An exposed strand edge poses a two-part chemical problem: its backbone amides and carbonyls need hydrogen-bond partners, while the mix of oily and acidic side chains around it needs a matching surface. The target here, a PqqD family protein from Desulfuromonas, offers such an edge beside a helical face. Structures and outcomes alike come from computer prediction, and none has been confirmed by experiment.

The target sequence: MKKSQCLEVRFARQPSFVGREVAGEFILVPIIRRSEDVDCIYNLNEVGALIWQLLDGQRTAAEIGEQIVSEFEVDPARAEADLLELLQQLESVGAITPV

The starting design, an 89-residue minibinder: GKIKKEEFEELFKEFIKRIREALRDFVGDDEEIPYLFRIISSPNKIIFFISIRGGEFRAEIEEIDDPEEAVEDLIEEFKEWLKEDVLEQ

Here is the predicted structure of the unmutated complex.
Amino acid sequence: MKKSQCLEVRFARQPSFVGREVAGEFILVPIIRRSEDVDCIYNLNEVGALIWQLLDGQRTAAEIGEQIVSEFEVDPARAEADLLELLQQLESVGAITPV
Amino acid sequence: GKIKKEEFEELFKEFIKRIREALRDFVGDDEEIPYLFRIISSPNKIIFFISIRGGEFRAEIEEIDDPEEAVEDLIEEFKEWLKEDVLEQ
Repeated sequence: MKKSQCLEVRFARQPSFVGREVAGEFILVPIIRRSEDVDCIYNLNEVGALIWQLLDGQRTAAEIGEQIVSEFEVDPARAEADLLELLQQLESVGAITPV
Repeated sequence: GKIKKEEFEELFKEFIKRIREALRDFVGDDEEIPYLFRIISSPNKIIFFISIRGGEFRAEIEEIDDPEEAVEDLIEEFKEWLKEDVLEQ
């Protein structure tokens, strides 16, 4: 999917992942584990956690990017590129889906 | 996981803290890069994954005799990766 087309997409968090704050870190935990012998933990930093909370199926990626620029003093083009990379990673592990 | 819970929690906290420090030193500004850090633990090993700006870092720790030494070794590998793969941008 081209970057410009991805910016128009709305993504929603999958209910199979739960976000929580643990010891000052934001953690994503899959609810259903593949094996009781294997644990997977996903950590998001502060900007990543904000992005996660904005992935509510109502905002396009472009709208999320605008909010990131508004709340952080970052270059808009860089913020856009970094956002799209994070969305791709979240989708690849099954944490979000386009709607 | 099969790694003792106490050892895993200490390793996780220290590693995440050191990763943030290494990224901050590397970028050299106040810009926050969003990232997803994956930690996969199994009876025999812990695997760490992170992807930043098209680069991927993967490391395995198969036996944890000394958690502090394991963290130091992993952080050094991560710093070298940042220089080699992220600086090309």

The binder's first strand pairs with target residues Asp39, Ile41 and Asn43. The loop before it lies against the target's helices, and the binder's first helix covers target Ile27 and Ile41.

## Candidate 1: the pairing strand

R38L/I39R/S41L/S42F comes out far behind the starting design in the prediction. Binder Arg38 originally rests on target Tyr42 and Val93, while positions 39 and 41 supply backbone hydrogen bonds. The variant has no reliable docked structure, and no single substitution can be blamed.

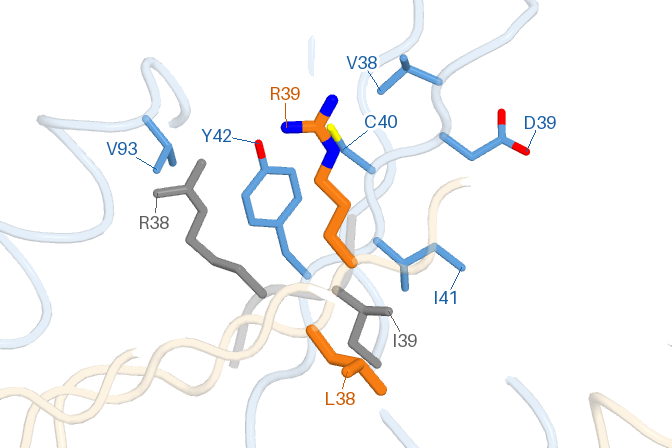
I39R and R38L, overlaid on the earlier pose near target Ile41 and Tyr42, with old side chains gray, new ones orange and target residues blue. Dashes in these pictures mark polar contacts in a single prediction; the description keeps to bonds found in a majority of the models.

## Candidate 2: position 35

Y35R is predicted to destabilize the complex. Binder Tyr35 lies against target Asn45 and hydrogen-bonds to it through the backbone. With arginine, the model cannot place the binder with confidence, which suggests that the ring helps seat this loop.

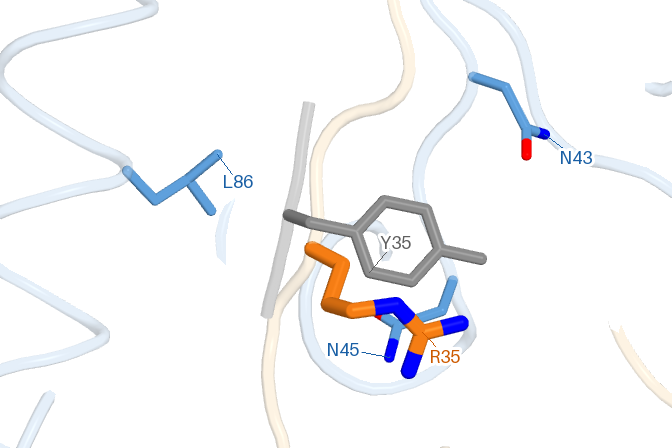
Y35R with target Asn43, Asn45 and Leu86.

## Candidate 3: position 54

G54N is predicted to be deleterious. The backbone of binder Gly54 hydrogen-bonds to target Glu85, which asparagine only grazes. Glycine's conformational freedom may be what lets this loop present its backbone to the acid.

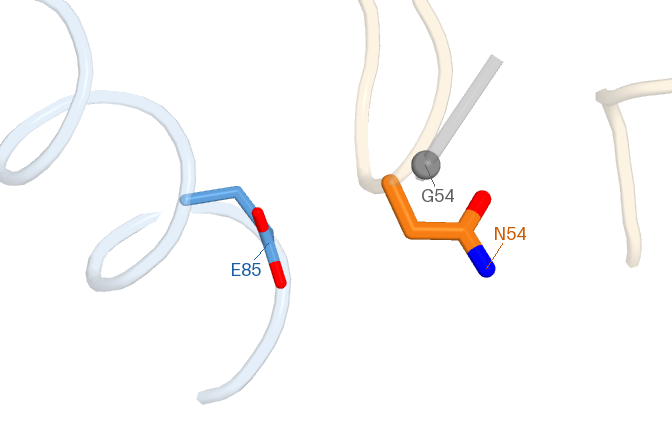
G54N beside target Glu85.

## Candidate 4: position 32

E32Y comes out far ahead in the prediction and becomes the best design so far. Binder Glu32 hardly reaches target Val47 and Val74, whereas tyrosine settles against target Phe72 and Val74. An aromatic ring probably suits this oily patch much better than a carboxylate, which is costly to strip of water.

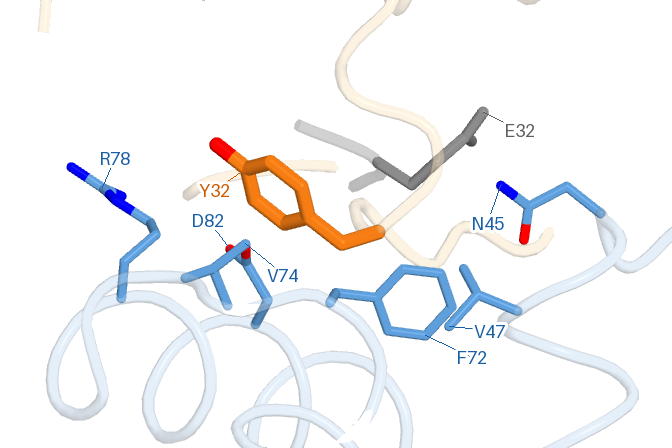
E32Y among target Val47, Phe72, Val74 and Asp82.

## Candidate 5: positions 33 and 37

I33D/F37W is predicted to destabilize the complex severely. In the best design so far, the backbones of Ile33 and Phe37 bond to target Asn45 and Asn43, respectively. No trustworthy binding mode emerges for the variant, and either the new charge or the larger ring could be responsible.

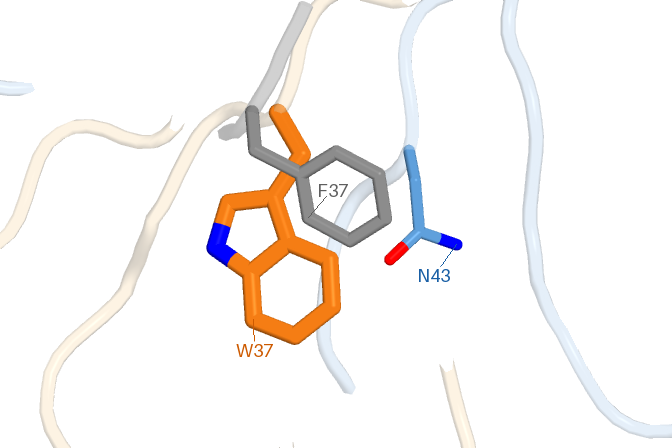
F37W beside target Asn43.

## Candidate 6: helix, loop and strand

K13F/P34L/F37I/I39A is predicted to be beneficial, and all four substitutions carry forward. Binder Lys13 has no lasting contact, but phenylalanine covers target Val22 and Ile27. Binder Leu34 keeps proline's contacts with target Val47, Ile51 and Asp82 and also reaches Leu86, while Ile37 and Ala39 preserve the strand pairing. Extra buried hydrophobic surface is a plausible explanation, though the credit cannot be divided.

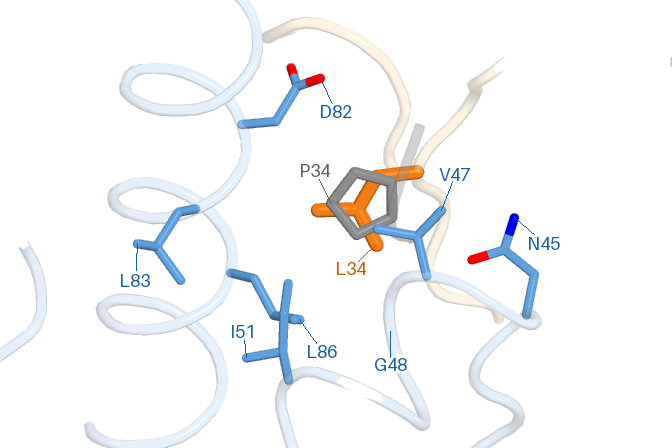
P34L among target Val47, Ile51, Asp82 and Leu86.

## Candidate 7: positions 16, 34, 36 and 56

I16S/L34P/L36V/E56R falls far behind the best design so far in the prediction. Binder Ser16 only brushes target Glu25 and Asn43, where isoleucine fits closely, and Pro34 gives up target Leu86. Binder Val36 retains leucine's partners, and Arg56 finds none. Thinner packing may account for the drop.

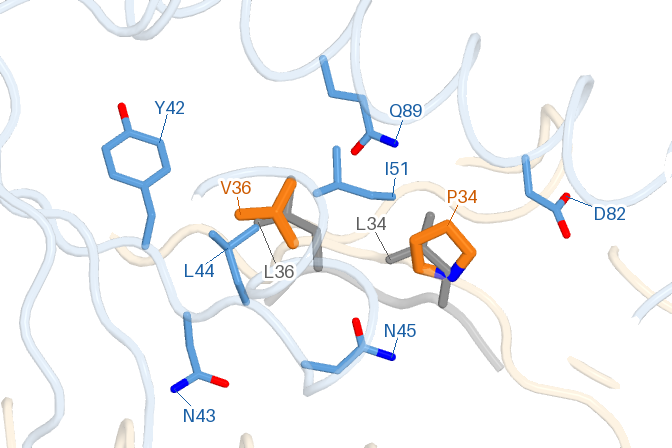
L34P and L36V near target Tyr42, Leu44, Ile51 and Asp82.

## Candidate 8: positions 5, 16, 35 and 36

The prediction puts K5R/I16S/Y35M/L36V behind. Binder Leu36 touches target Tyr42, Leu44, Leu86 and Gln89, but here valine reaches only Leu44. Binder Ser16 loses target Glu25, Met35 still bonds to target Asn45, and Arg5 brings its positive charge near target Arg33. This candidate and the previous one share I16S/L36V, casting suspicion on the shorter side chains without isolating either.

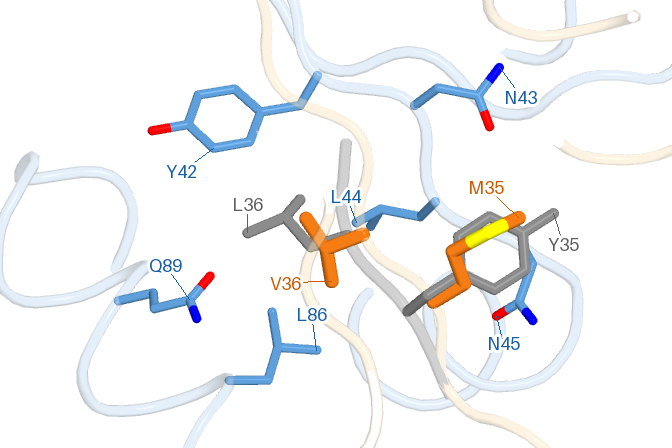
L36V and Y35M near target Tyr42, Leu44 and Asn45.

## Candidate 9: position 42

S42N is predicted to be neutral and is not kept. Binder Ser42 skims target Asp37, and asparagine skims both Asp37 and Val38. Neither engages firmly, so this polar swap at the interface's rim appears to matter little.

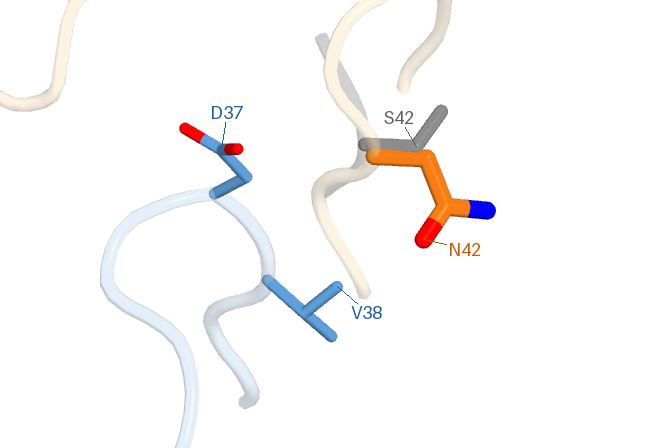
S42N near target Asp37 and Val38.

## Candidate 10: position 20

R20M is predicted to be strongly deleterious. Binder Arg20 forms a salt bridge with target Glu25, while uncharged methionine finds no stable partner. The distant bond from binder Tyr35 to target Asn45 also disappears. As a lone substitution, this is good evidence that the model values the charge pair.

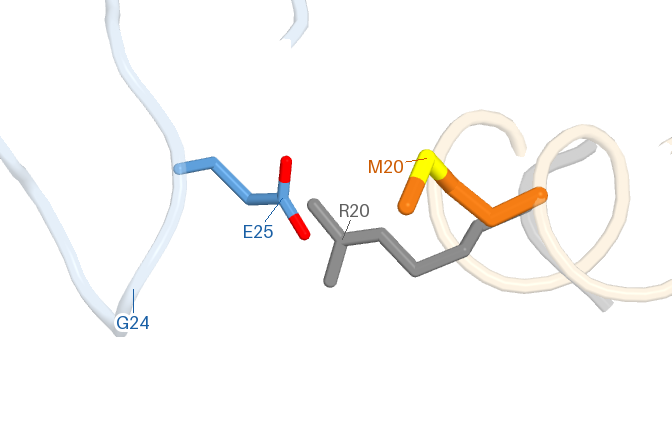
R20M near target Gly24 and Glu25.

## Candidate 11: position 41

S41F leaves the prediction essentially unchanged, so serine stays. Both binder residues pair with the backbone of target Asp39, and the ring adds packing against it. Meanwhile, binder Phe12 loses target Tyr42 and Asn43, perhaps offsetting any gain.

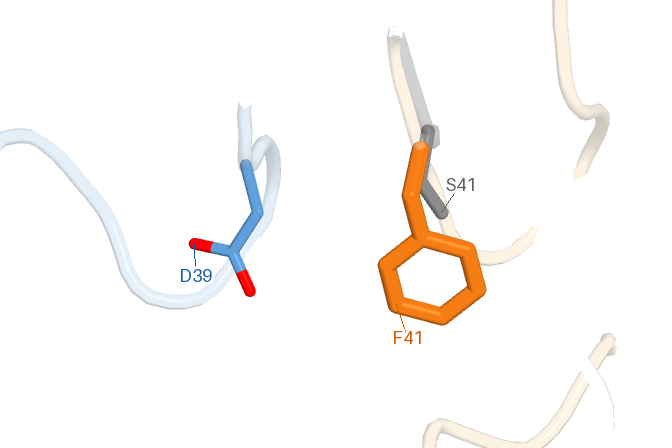
S41F beside target Asp39.

## Candidate 12: position 88

E88S comes out level in the prediction and is set aside. Neither glutamate nor serine holds a contact with the target from this spot in the binder's second helix, consistent with the lack of effect.

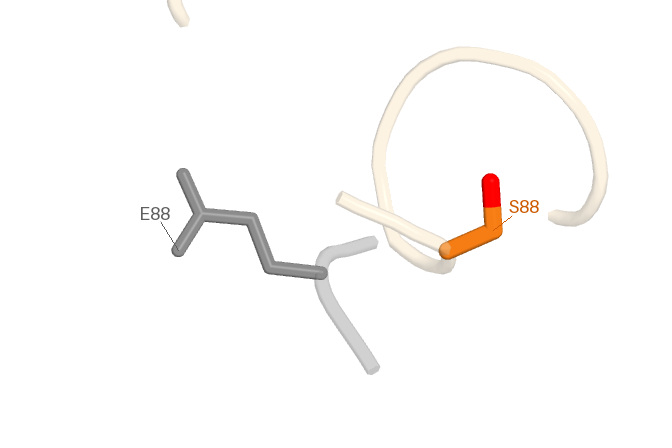
E88S, with the old binder overlaid on the new pose and no target residue close enough to draw.

## Candidate 13: loop into strand

Y32G/Y35K/L36F/R38M is predicted to destabilize the complex. Binder Lys35 gains salt bridges to target Asp82 and Glu85, Phe36 adds Glu85 to leucine's partners, and Met38 keeps target Tyr42 but loses Cys40. Glycine, however, erases binder Tyr32's packing on target Val47, Phe72 and Val74 and its hydrogen bond to Asp82. That loss plausibly outweighs the new charge pairs.

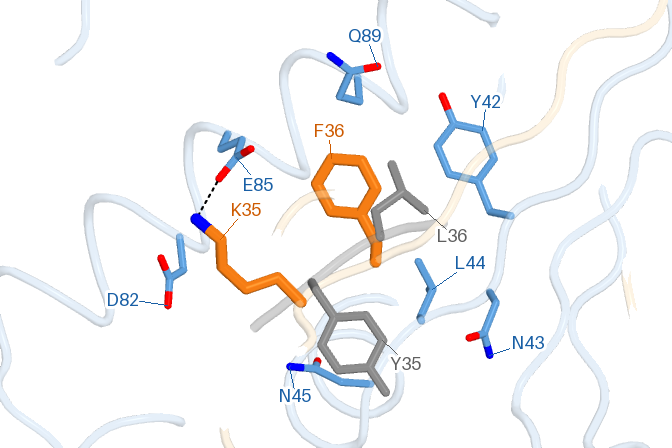
L36F and Y35K near target Tyr42, Leu44, Asp82 and Glu85.

## Candidate 14: positions 33 and 39

I33R/A39V trails by a wide margin in the prediction. Both binder positions keep their backbone bonds, and Arg33 adds a hydrogen bond to the backbone of target Phe72. Yet binder Tyr32 loses its contact with Phe72 and its bond to target Asp82. Arginine may be displacing its neighbor, although valine's role is unresolved.

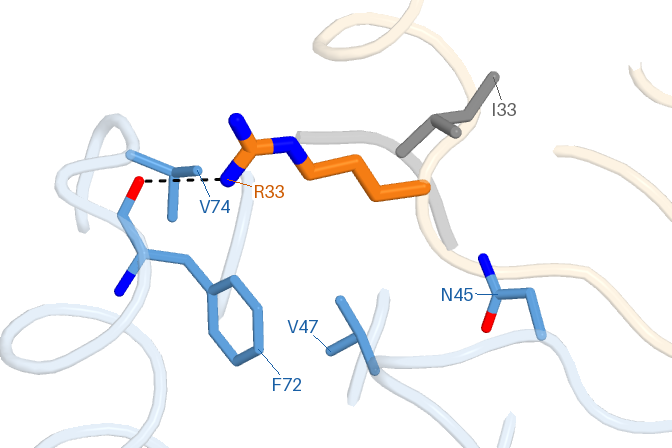
I33R near target Asn45, Val47, Phe72 and Val74.

## Candidate 15: positions 23 and 41

L23V/S41L is predicted to stabilize the complex and becomes the best design so far. Binder position 23 has no persistent target contact before or after, and Leu41 pairs with target Asp39 just as serine does. Binder Pro43 even loses target Asp37, so the contacts leave this gain unexplained.

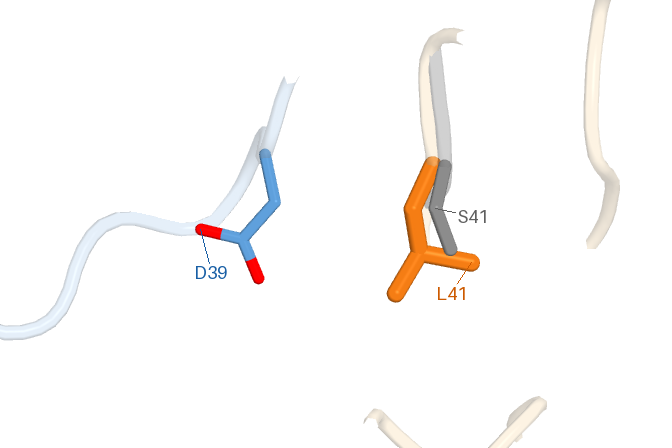
S41L beside target Asp39.

## Candidate 16: positions 5, 13, 38 and 41

K5Y/F13W/R38W/L41E comes out far behind in the prediction. Binder Tyr5 gains target Arg33 and Ile41, Trp13 adds target Glu25 to phenylalanine's partners, and Trp38 stays on target Tyr42. Binder Glu41 keeps its backbone bond but places an acid beside target Asp39. Repulsion or crowding could contribute, though the contacts identify no cause.

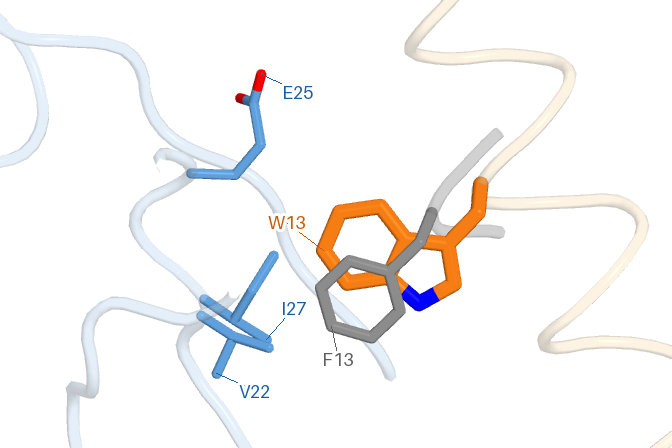
F13W with target Val22, Glu25 and Ile27.

## What the predictions favor

The best design overall is candidate 15, which carries K13F/L23V/E32Y/P34L/F37I/I39A/S41L. It comes out far ahead of the start in the prediction, with a confidently modelled interface.

Its sequence: GKIKKEEFEELFFEFIKRIREAVRDFVGDDEYILYLIRAILSPNKIIFFISIRGGEFRAEIEEIDDPEEAVEDLIEEFKEWLKEDVLEQ

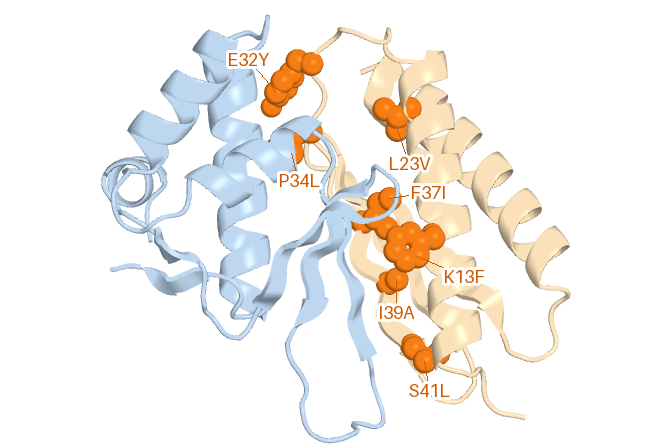
The final complex, with the target pale blue, the binder pale orange and side chains that differ from the start as orange spheres.

The predictions favor a binder strand whose positions 37, 39 and 41 pair with target Asn43, Ile41 and Asp39. These bonds use the backbone and allow some side-chain variety, with isoleucine, alanine and leucine in the best design.

Around that strand, the model prefers hydrophobic coverage. The clearest case is binder Tyr32, with its ring on target Phe72 and Val74 and a hydrogen bond to Asp82. Binder Leu34 and Leu36 cover the helical face around target Leu86, while Phe8, Phe12, Phe13 and Ile16 cover the target's strands, though none of these is tested alone. Single substitutions support keeping the binder's positive Arg20 opposite target Glu25, Tyr35 against Asn45 and Gly54 beside Glu85.

The predictions discourage removing the ring at binder position 32 or the charge at 20. More tentatively, they argue against shortening side chains at 16 and 36, charging position 33, or placing an acid at 41. Added contacts do not reliably help, especially when established ones are lost along the way.